The target is a recombinase domain-containing protein from Pseudomonadota, possibly a single domain of it: MSSRVNRKLENSARVCIMIDRFRADGITEPGMLADALNAAGLRTNRGALWSLVEILRFQARPRPAKQIEAVLQLMRYKLI

The starting binder is a nanobody (VHH) of 112 residues: EVQLVESGGGLVQAGGSLRLSCVASGITFPSKLMAWYRQPPGNERDWVATIYGDLLMYADSVKGRFTVSRDNAKNTLYLQMNSLEPEDTATYYCWDNRRRIWGQGTLVTVSS

Predicted starting complex, target first:
């Protein structure tokens, strides 16, 4: 898998993890999720700011399960 | 009325340090997500650092130099800025995500 594809899958995984955490804290409206992601320093795979439309598009895509598990392992060891 | 008031800005030499404070008033509980942004002269507001519960997150340009923290008893968010560079010159703003409000800003000028 190319390094560009690996970086995009890893970014998508970080975004999924943060969205799950935001929702657990009651941040569920797509516009508010976009604001929270931007304030967390996260960007779309193209490097753009999140918007309501980008959240809806992102949530329609399949979740990258293997990359989510890998990132969660790193977060448990405080490497990210 | 809920307000965020930043303070601690000023003129500092390159390599120096400053600690910014953001005091929140009129709230009964702190927002779990609070952030620092900065607006360099003539530029757009850029994200700097965020505290979200136990998570501390930083823009690449400030990692290892800046530290965000909070004191919930004082409703205060802090930004410790070390090893300051002229490129850090900006007005620094505190952001409360839940309430979607900004403070008025505090100016930091780093001279070479």
């Amino acid at each position: 898998m190319s390094s560009r594809v690996n970086r995009k899958l890893e970014n998508s995984a970080r975004v999924c993890i943060m969205i799950d955490r935001f929702r657990a804290d009651g941040i569920t409206e797509p516009g508010m999720l976009a604001d929270a992601l931007n304030a967390a320093g996260l960007r779309t795979n193209r490097g753009a700011l999140w918007s309501l439309v980008e959240i809806l598009r992102f949530q329609a895509r399949p979740r990258p399960a293997k990359q989510i598990e890998a990132v969660l392992q790193l977060m448990r060891y405080k490497l990210i | 009325e809920v307000q965020l008031v930043e303070s601690g800005g000023g003129l500092v030499q390159a390599g120096g340090s400053l600690r910014l404070s953001c005091v929140a008033s009129g709230i009964t509980f702190p927002s779990k997500l609070m952030a620092w942004y900065r607006q360099p002269p003539g530029n757009e507001r850029d994200w700097v650092a965020t505290i979200y519960g136990d998570l501390l997150m930083y823009a690449d340009s400030v990692k290892g130099r800046f530290t965000v923290s909070r004191d919930n008893a004082k409703n205060t968010l802090y930004l410790q800025m070390n090893s300051l560079e002229p490129e850090d010159t900006a007005t620094y703003y505190c952001w409360d995500n839940r309430r979607r409000i900004w403070g008025q800003g505090t100016l930091v000028t780093v001279s070479s």

The site on the target combines helix residues M18, R21, F22, D25, M32, D35, A36, N38, A39 and A40 with loop residues G26, I27, E29, G41 and R43. Numbering runs sequentially along each chain and follows no antibody scheme. Every structure and outcome here comes from computer prediction, with nothing measured in a laboratory. The starting binder, which has no reliably modelled placement on the target, is the first running best.

## Design 1: position 52

What happens with Y to P at position 52, in the binder's CDR2?

Result: The edit is expected to hurt and is dropped. Neither version settles on the target, so contacts offer no explanation. Proline removes the aromatic ring and restricts the backbone, and either could matter.

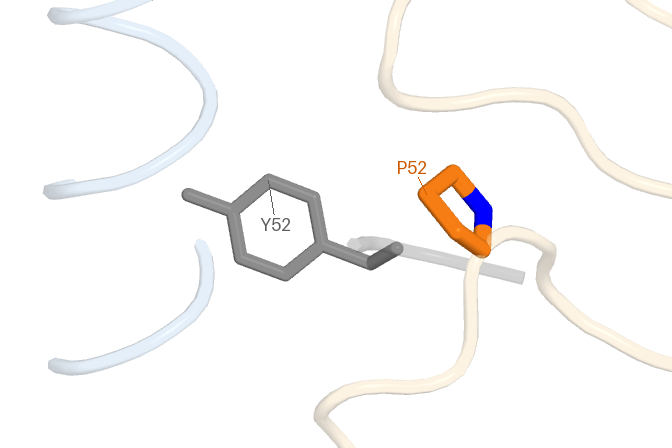
Y to P at position 52, with the old binder laid onto the new pose and no target residue near enough to draw; close-ups show old side chains in gray, new ones in orange and target residues in blue. The close-ups each come from a single predicted structure, whose polar contacts are dashed; some don't hold up in repeat predictions, and the text doesn't count them.

## Design 2: position 33

How does the binder respond to L to V at position 33, in CDR1?

Result: Predicted affinity is lower, so L33 stays. Valine is also hydrophobic but has less reach. With the placement uncertain before and after, the loss cannot be traced to a contact.

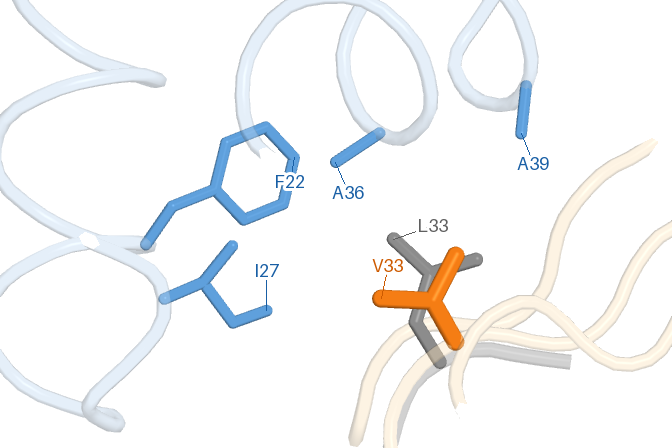
L to V at position 33, with target F22, I27, A36 and A39.

## Design 3: position 29

What follows from F to K at position 29, also in CDR1?

Result: Predicted affinity is higher, and this becomes the running best. The binder now has a defined placement, yet K29 makes no consistent contact with the target. Trading a hydrophobic ring for a flexible, charged side chain may act indirectly, perhaps through the loop's shape.

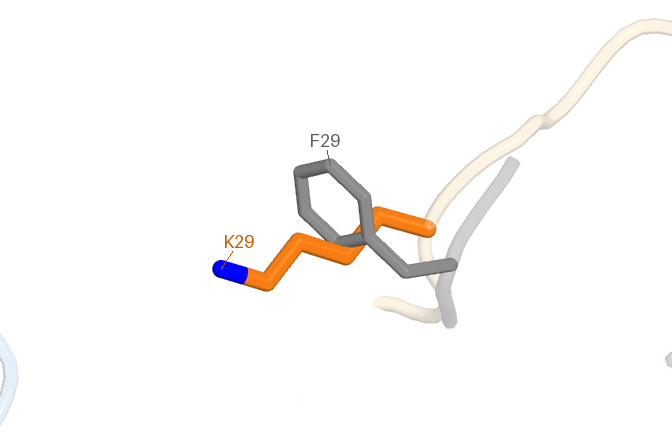
F to K at position 29, with no target residue near enough to draw.

## Design 4: position 53

What does G to D at position 53, in CDR2, do?

Result: It is expected to hurt, and the running best stands. G53 has no stable contact to lose, but with aspartate the placement becomes uncertain. The loop may prefer glycine's flexibility, or the negative charge may be unwelcome.

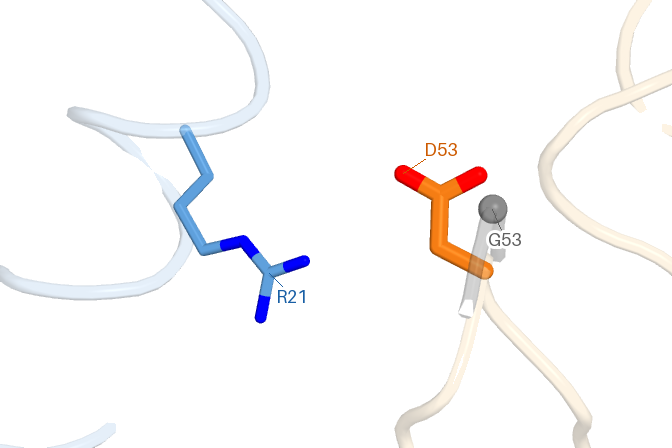
G to D at position 53, with target R21.

## Design 5: positions 53 and 57

What if G to D at position 53 comes with M to F at position 57, both in CDR2?

Result: Predicted affinity is about unchanged, and neither edit is kept. The binder's D53 lies near target D25, a pairing of like charges. F57 rests against target A40 as methionine does, and the binder's Y52 gains packing against D25. Since D53 alone is unfavorable, F57 may be offsetting its cost.

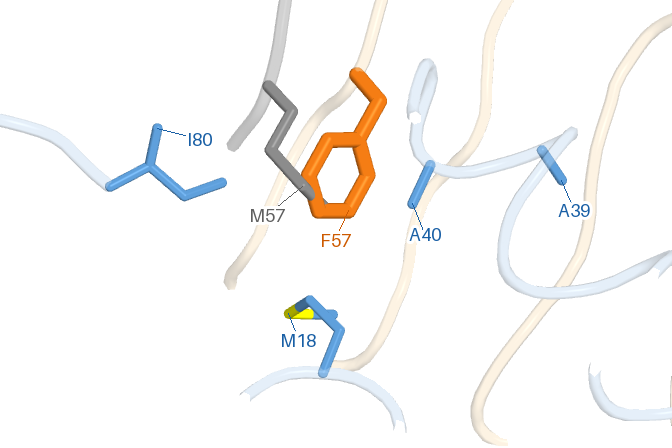
M to F at position 57, with target M18, A39, A40 and I80.

## Design 6: positions 50 and 55

How do T to L at position 50 and L to V at position 55 fare together in CDR2?

Result: The pair is expected to hurt badly and is discarded. In the running best, T50 lies against target A39 and hydrogen-bonds to its backbone, while L55 only grazes target R21. The variant has no dependable placement. Leucine's side chain cannot hydrogen-bond, which is a plausible cause, but the two edits cannot be separated.

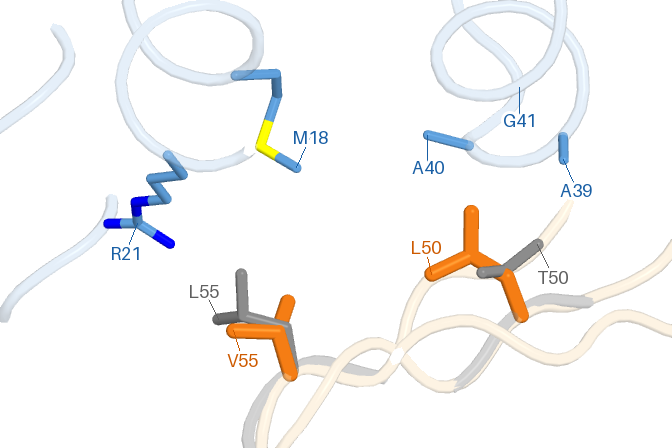
T to L at position 50 and L to V at position 55, laid onto the earlier design's pose, with target M18, R21, A39, A40 and G41.

## Design 7: position 56

What is the effect of L to R at position 56, in CDR2?

Result: The edit looks neutral for predicted affinity and is not carried forward. Neither side chain holds a contact with the target, which probably explains why such different chemistry is tolerated.

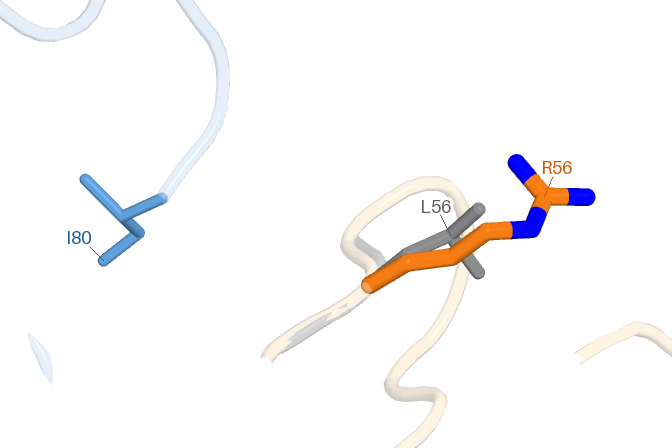
L to R at position 56, with target I80.

## Design 8: position 52

What comes of Y to M at position 52?

Result: Predicted affinity holds about level, and Y52 is retained. The tyrosine packs against target M18 and F22 and hydrogen-bonds to D25 and the backbone of R21. Methionine gives up those bonds but lies along R21, F22 and D25. Elsewhere, the binder's L33 gains contact with target I27, while its K32 loses a salt bridge to target D25. Packing by a long side chain seems able to make up for the lost polar contacts.

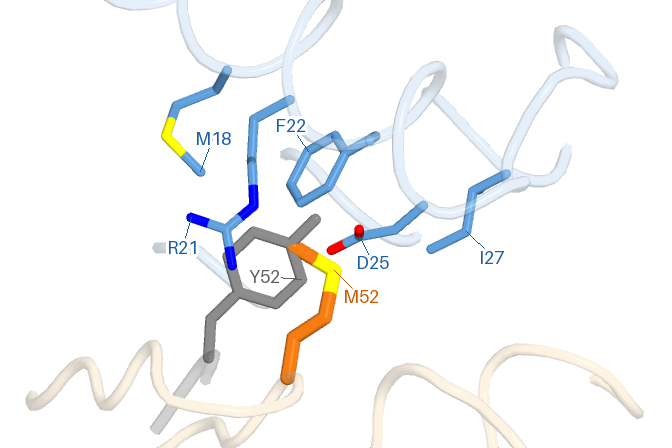
Y to M at position 52, with target M18, R21, F22, D25 and I27.

## Design 9: positions 35 and 98

Where do A to L at position 35, in CDR1, and R to E at position 98, in CDR3, take the binder?

Result: Predicted affinity is much lower, and both edits are dropped. Beforehand, the binder's A35 brushes target A39 and its R98 brushes target M32; afterwards, the placement is uncertain. Leucine may crowd the interface, or glutamate may suit a site with several acidic residues poorly. Neither edit can be blamed alone.

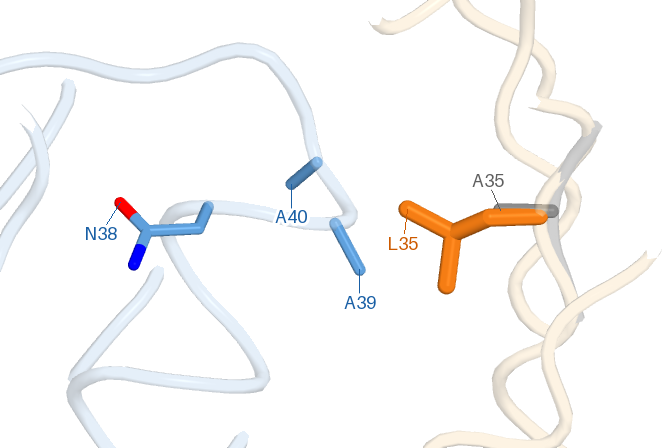
A to L at position 35, laid onto the earlier design's pose, with target N38, A39 and A40.

## Design 10: position 95

How does W to R at position 95, in CDR3, play out?

Result: This is expected to hurt greatly, so W95 remains. The tryptophan makes only slight contact with target A39, yet with arginine the binder has no settled placement. So light a contact hardly explains the loss; the large ring may also support the binder's own surface.

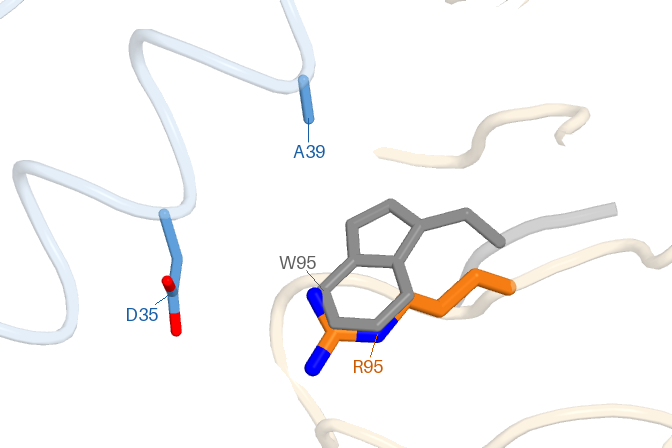
W to R at position 95, with target D35 and A39.

## Design 11: positions 52 and 97

What about Y to N at position 52 together with N to I at position 97, in CDR3?

Result: Predicted affinity is far lower, leaving the running best in place. Y52's packing and hydrogen bonds, and N97's contact with target A36, give way to an uncertain placement. Asparagine may be too short at 52, or isoleucine the wrong shape at 97, or both.

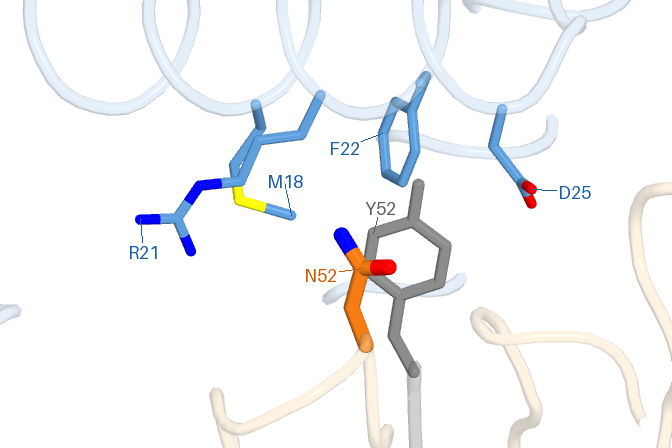
Y to N at position 52, with target M18, R21, F22 and D25.

## Design 12: position 97

What does N to T at position 97 do on its own?

Result: The edit is expected to hurt and is set aside. N97 sits against target A36, whereas the threonine variant cannot be placed reliably. Threonine branches right beside the backbone, as isoleucine does, and that shape may fit poorly here.

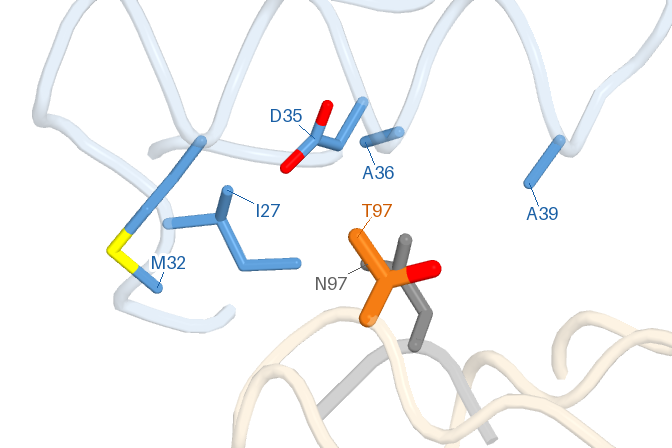
N to T at position 97, with target I27, M32, D35, A36 and A39.

## Design 13: position 97

How does N to L at position 97 compare?

Result: It is expected to help greatly, giving a new running best. Where asparagine meets only target A36, leucine packs against I27, M32, D35 and A36. The two side chains branch at the same carbon, but leucine is nonpolar, which likely suits this largely hydrophobic patch.

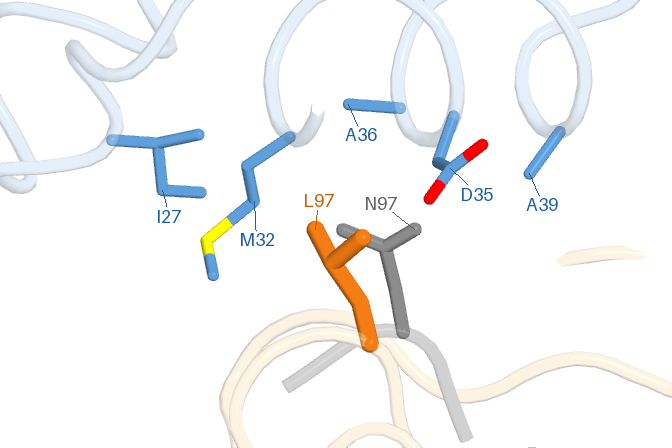
N to L at position 97, with target I27, M32, D35, A36 and A39.

## Design 14: positions 55 and 57

What happens when L to D at position 55 joins M to W at position 57?

Result: The pair is expected to help, and both edits enter the running best. L55 only skims target M18 and R21, whereas D55 forms a salt bridge with R21. W57 keeps methionine's contact with target A40 and extends to M18 and F22. Meanwhile, the binder's Y52 loses its contact with M18 and its bond to the R21 backbone. Charge pairing and broader packing could each contribute.

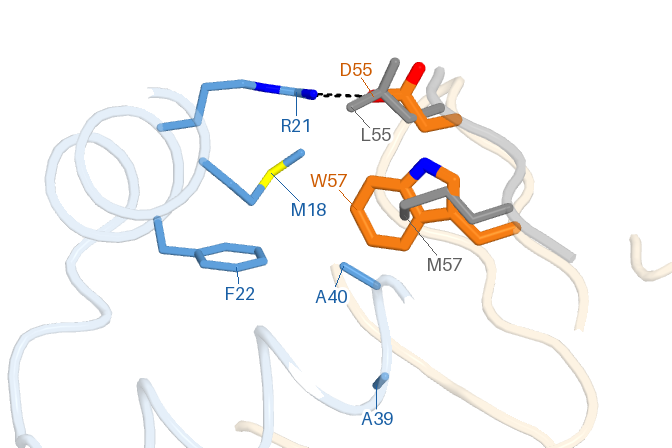
M to W at position 57 and L to D at position 55, with target M18, R21, F22, A39 and A40.

## Design 15: position 52

What is the consequence of Y to S at position 52?

Result: Predicted affinity is much lower, so tyrosine stays. Y52 lies against target R21 and F22 and hydrogen-bonds to D25, while serine just reaches D25. The binder's L97 also loses contact with target M32. Serine keeps a hydroxyl and the tolerated methionine has none, so bulk and reach appear to matter more.

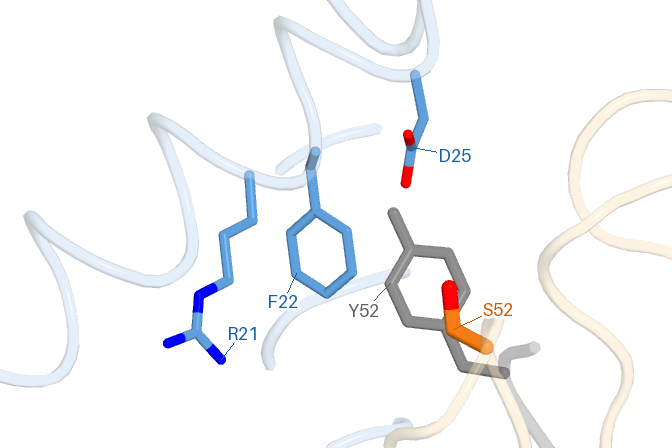
Y to S at position 52, with target R21, F22 and D25.

## Design 16: position 97

What follows from L to T at position 97?

Result: The edit is expected to hurt severely, and L97 is kept. Threonine still contacts target D35 and A36 but misses I27 and M32, and the binder's W57 loses target F22. The binder's Y52 gains contacts with target M18, R21 and D25, apparently too little to compensate. This supports the idea that leucine's hydrophobic reach is what counts.

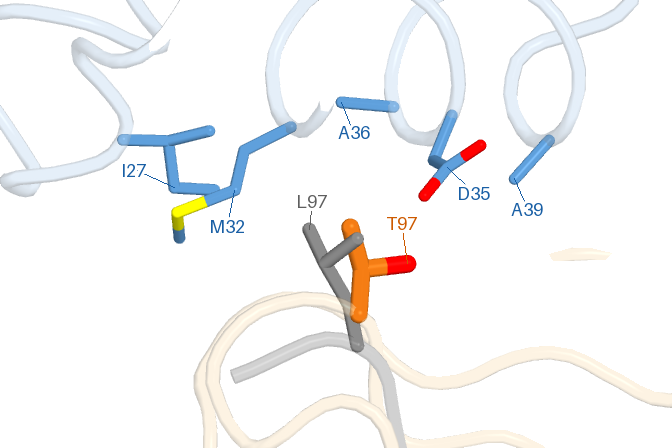
L to T at position 97, with target I27, M32, D35, A36 and A39.

## Design 17: position 57

How does the binder take W to F at position 57?

Result: Predicted affinity barely moves, and W57 stays. Phenylalanine keeps target A40 but gives up M18 and F22, while the binder's Y52 regains M18 and its bond to the R21 backbone. The two binder positions seem to share this surface, one covering what the other leaves.

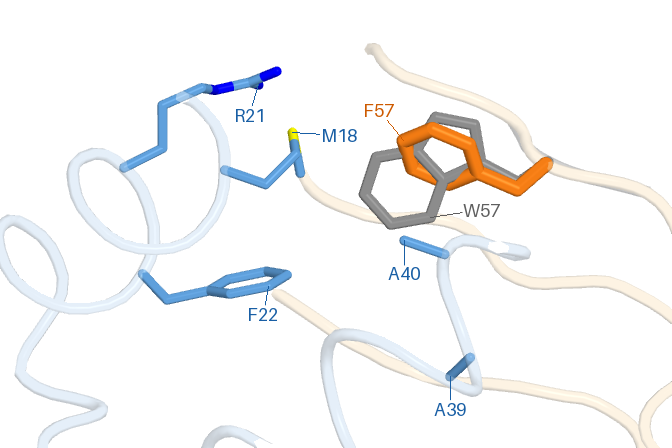
W to F at position 57, with target M18, R21, F22, A39 and A40.

## What this target wants

The best design overall is design 14: EVQLVESGGGLVQAGGSLRLSCVASGITKPSKLMAWYRQPPGNERDWVATIYGDDLWYADSVKGRFTVSRDNAKNTLYLQMNSLEPEDTATYYCWDLRRRIWGQGTLVTVSS

It carries F to K at position 29, L to D at position 55, M to W at position 57 and N to L at position 97. Its predicted affinity is far higher than the start's, and its interface is modelled with confidence.

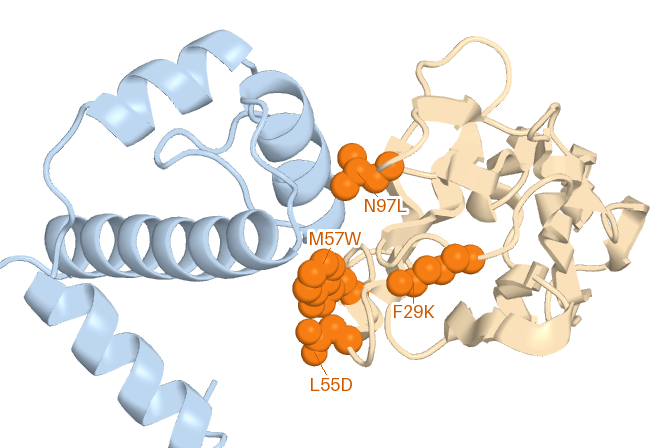
The whole final complex, with the target in pale blue, the binder in pale orange and side chains that differ from the start as orange spheres.

The predictions favor hydrophobic cover on two target patches. Leucine at binder position 97 fills the one around I27, M32 and A36. Around M18, F22 and A40, they favor a large side chain at binder position 52, tyrosine or methionine, beside an aromatic one at 57, tryptophan or phenylalanine. The binder's L33 spans the patches by touching F22 and A36.

Polar contacts complete the modelled interface, though their individual worth is not established. The binder's D55 pairs with target R21 and its K32 with target D25, whose backbone also hydrogen-bonds to binder R98. The binder's T50 and framework W47 bond to the backbone of target A39. Binder W95 rests on target D35, and binder R100 on target M32. Lysine is favored over phenylalanine at binder position 29 despite making no steady contact.

On the binder, the predictions argue against serine or proline at 52, threonine at 97, valine at 33, arginine at 95 and aspartate alone at 53. Leucine at 35 or 50, valine at 55, glutamate at 98, asparagine at 52 and isoleucine at 97 also call for caution, though each appears only in an unfavorable pair.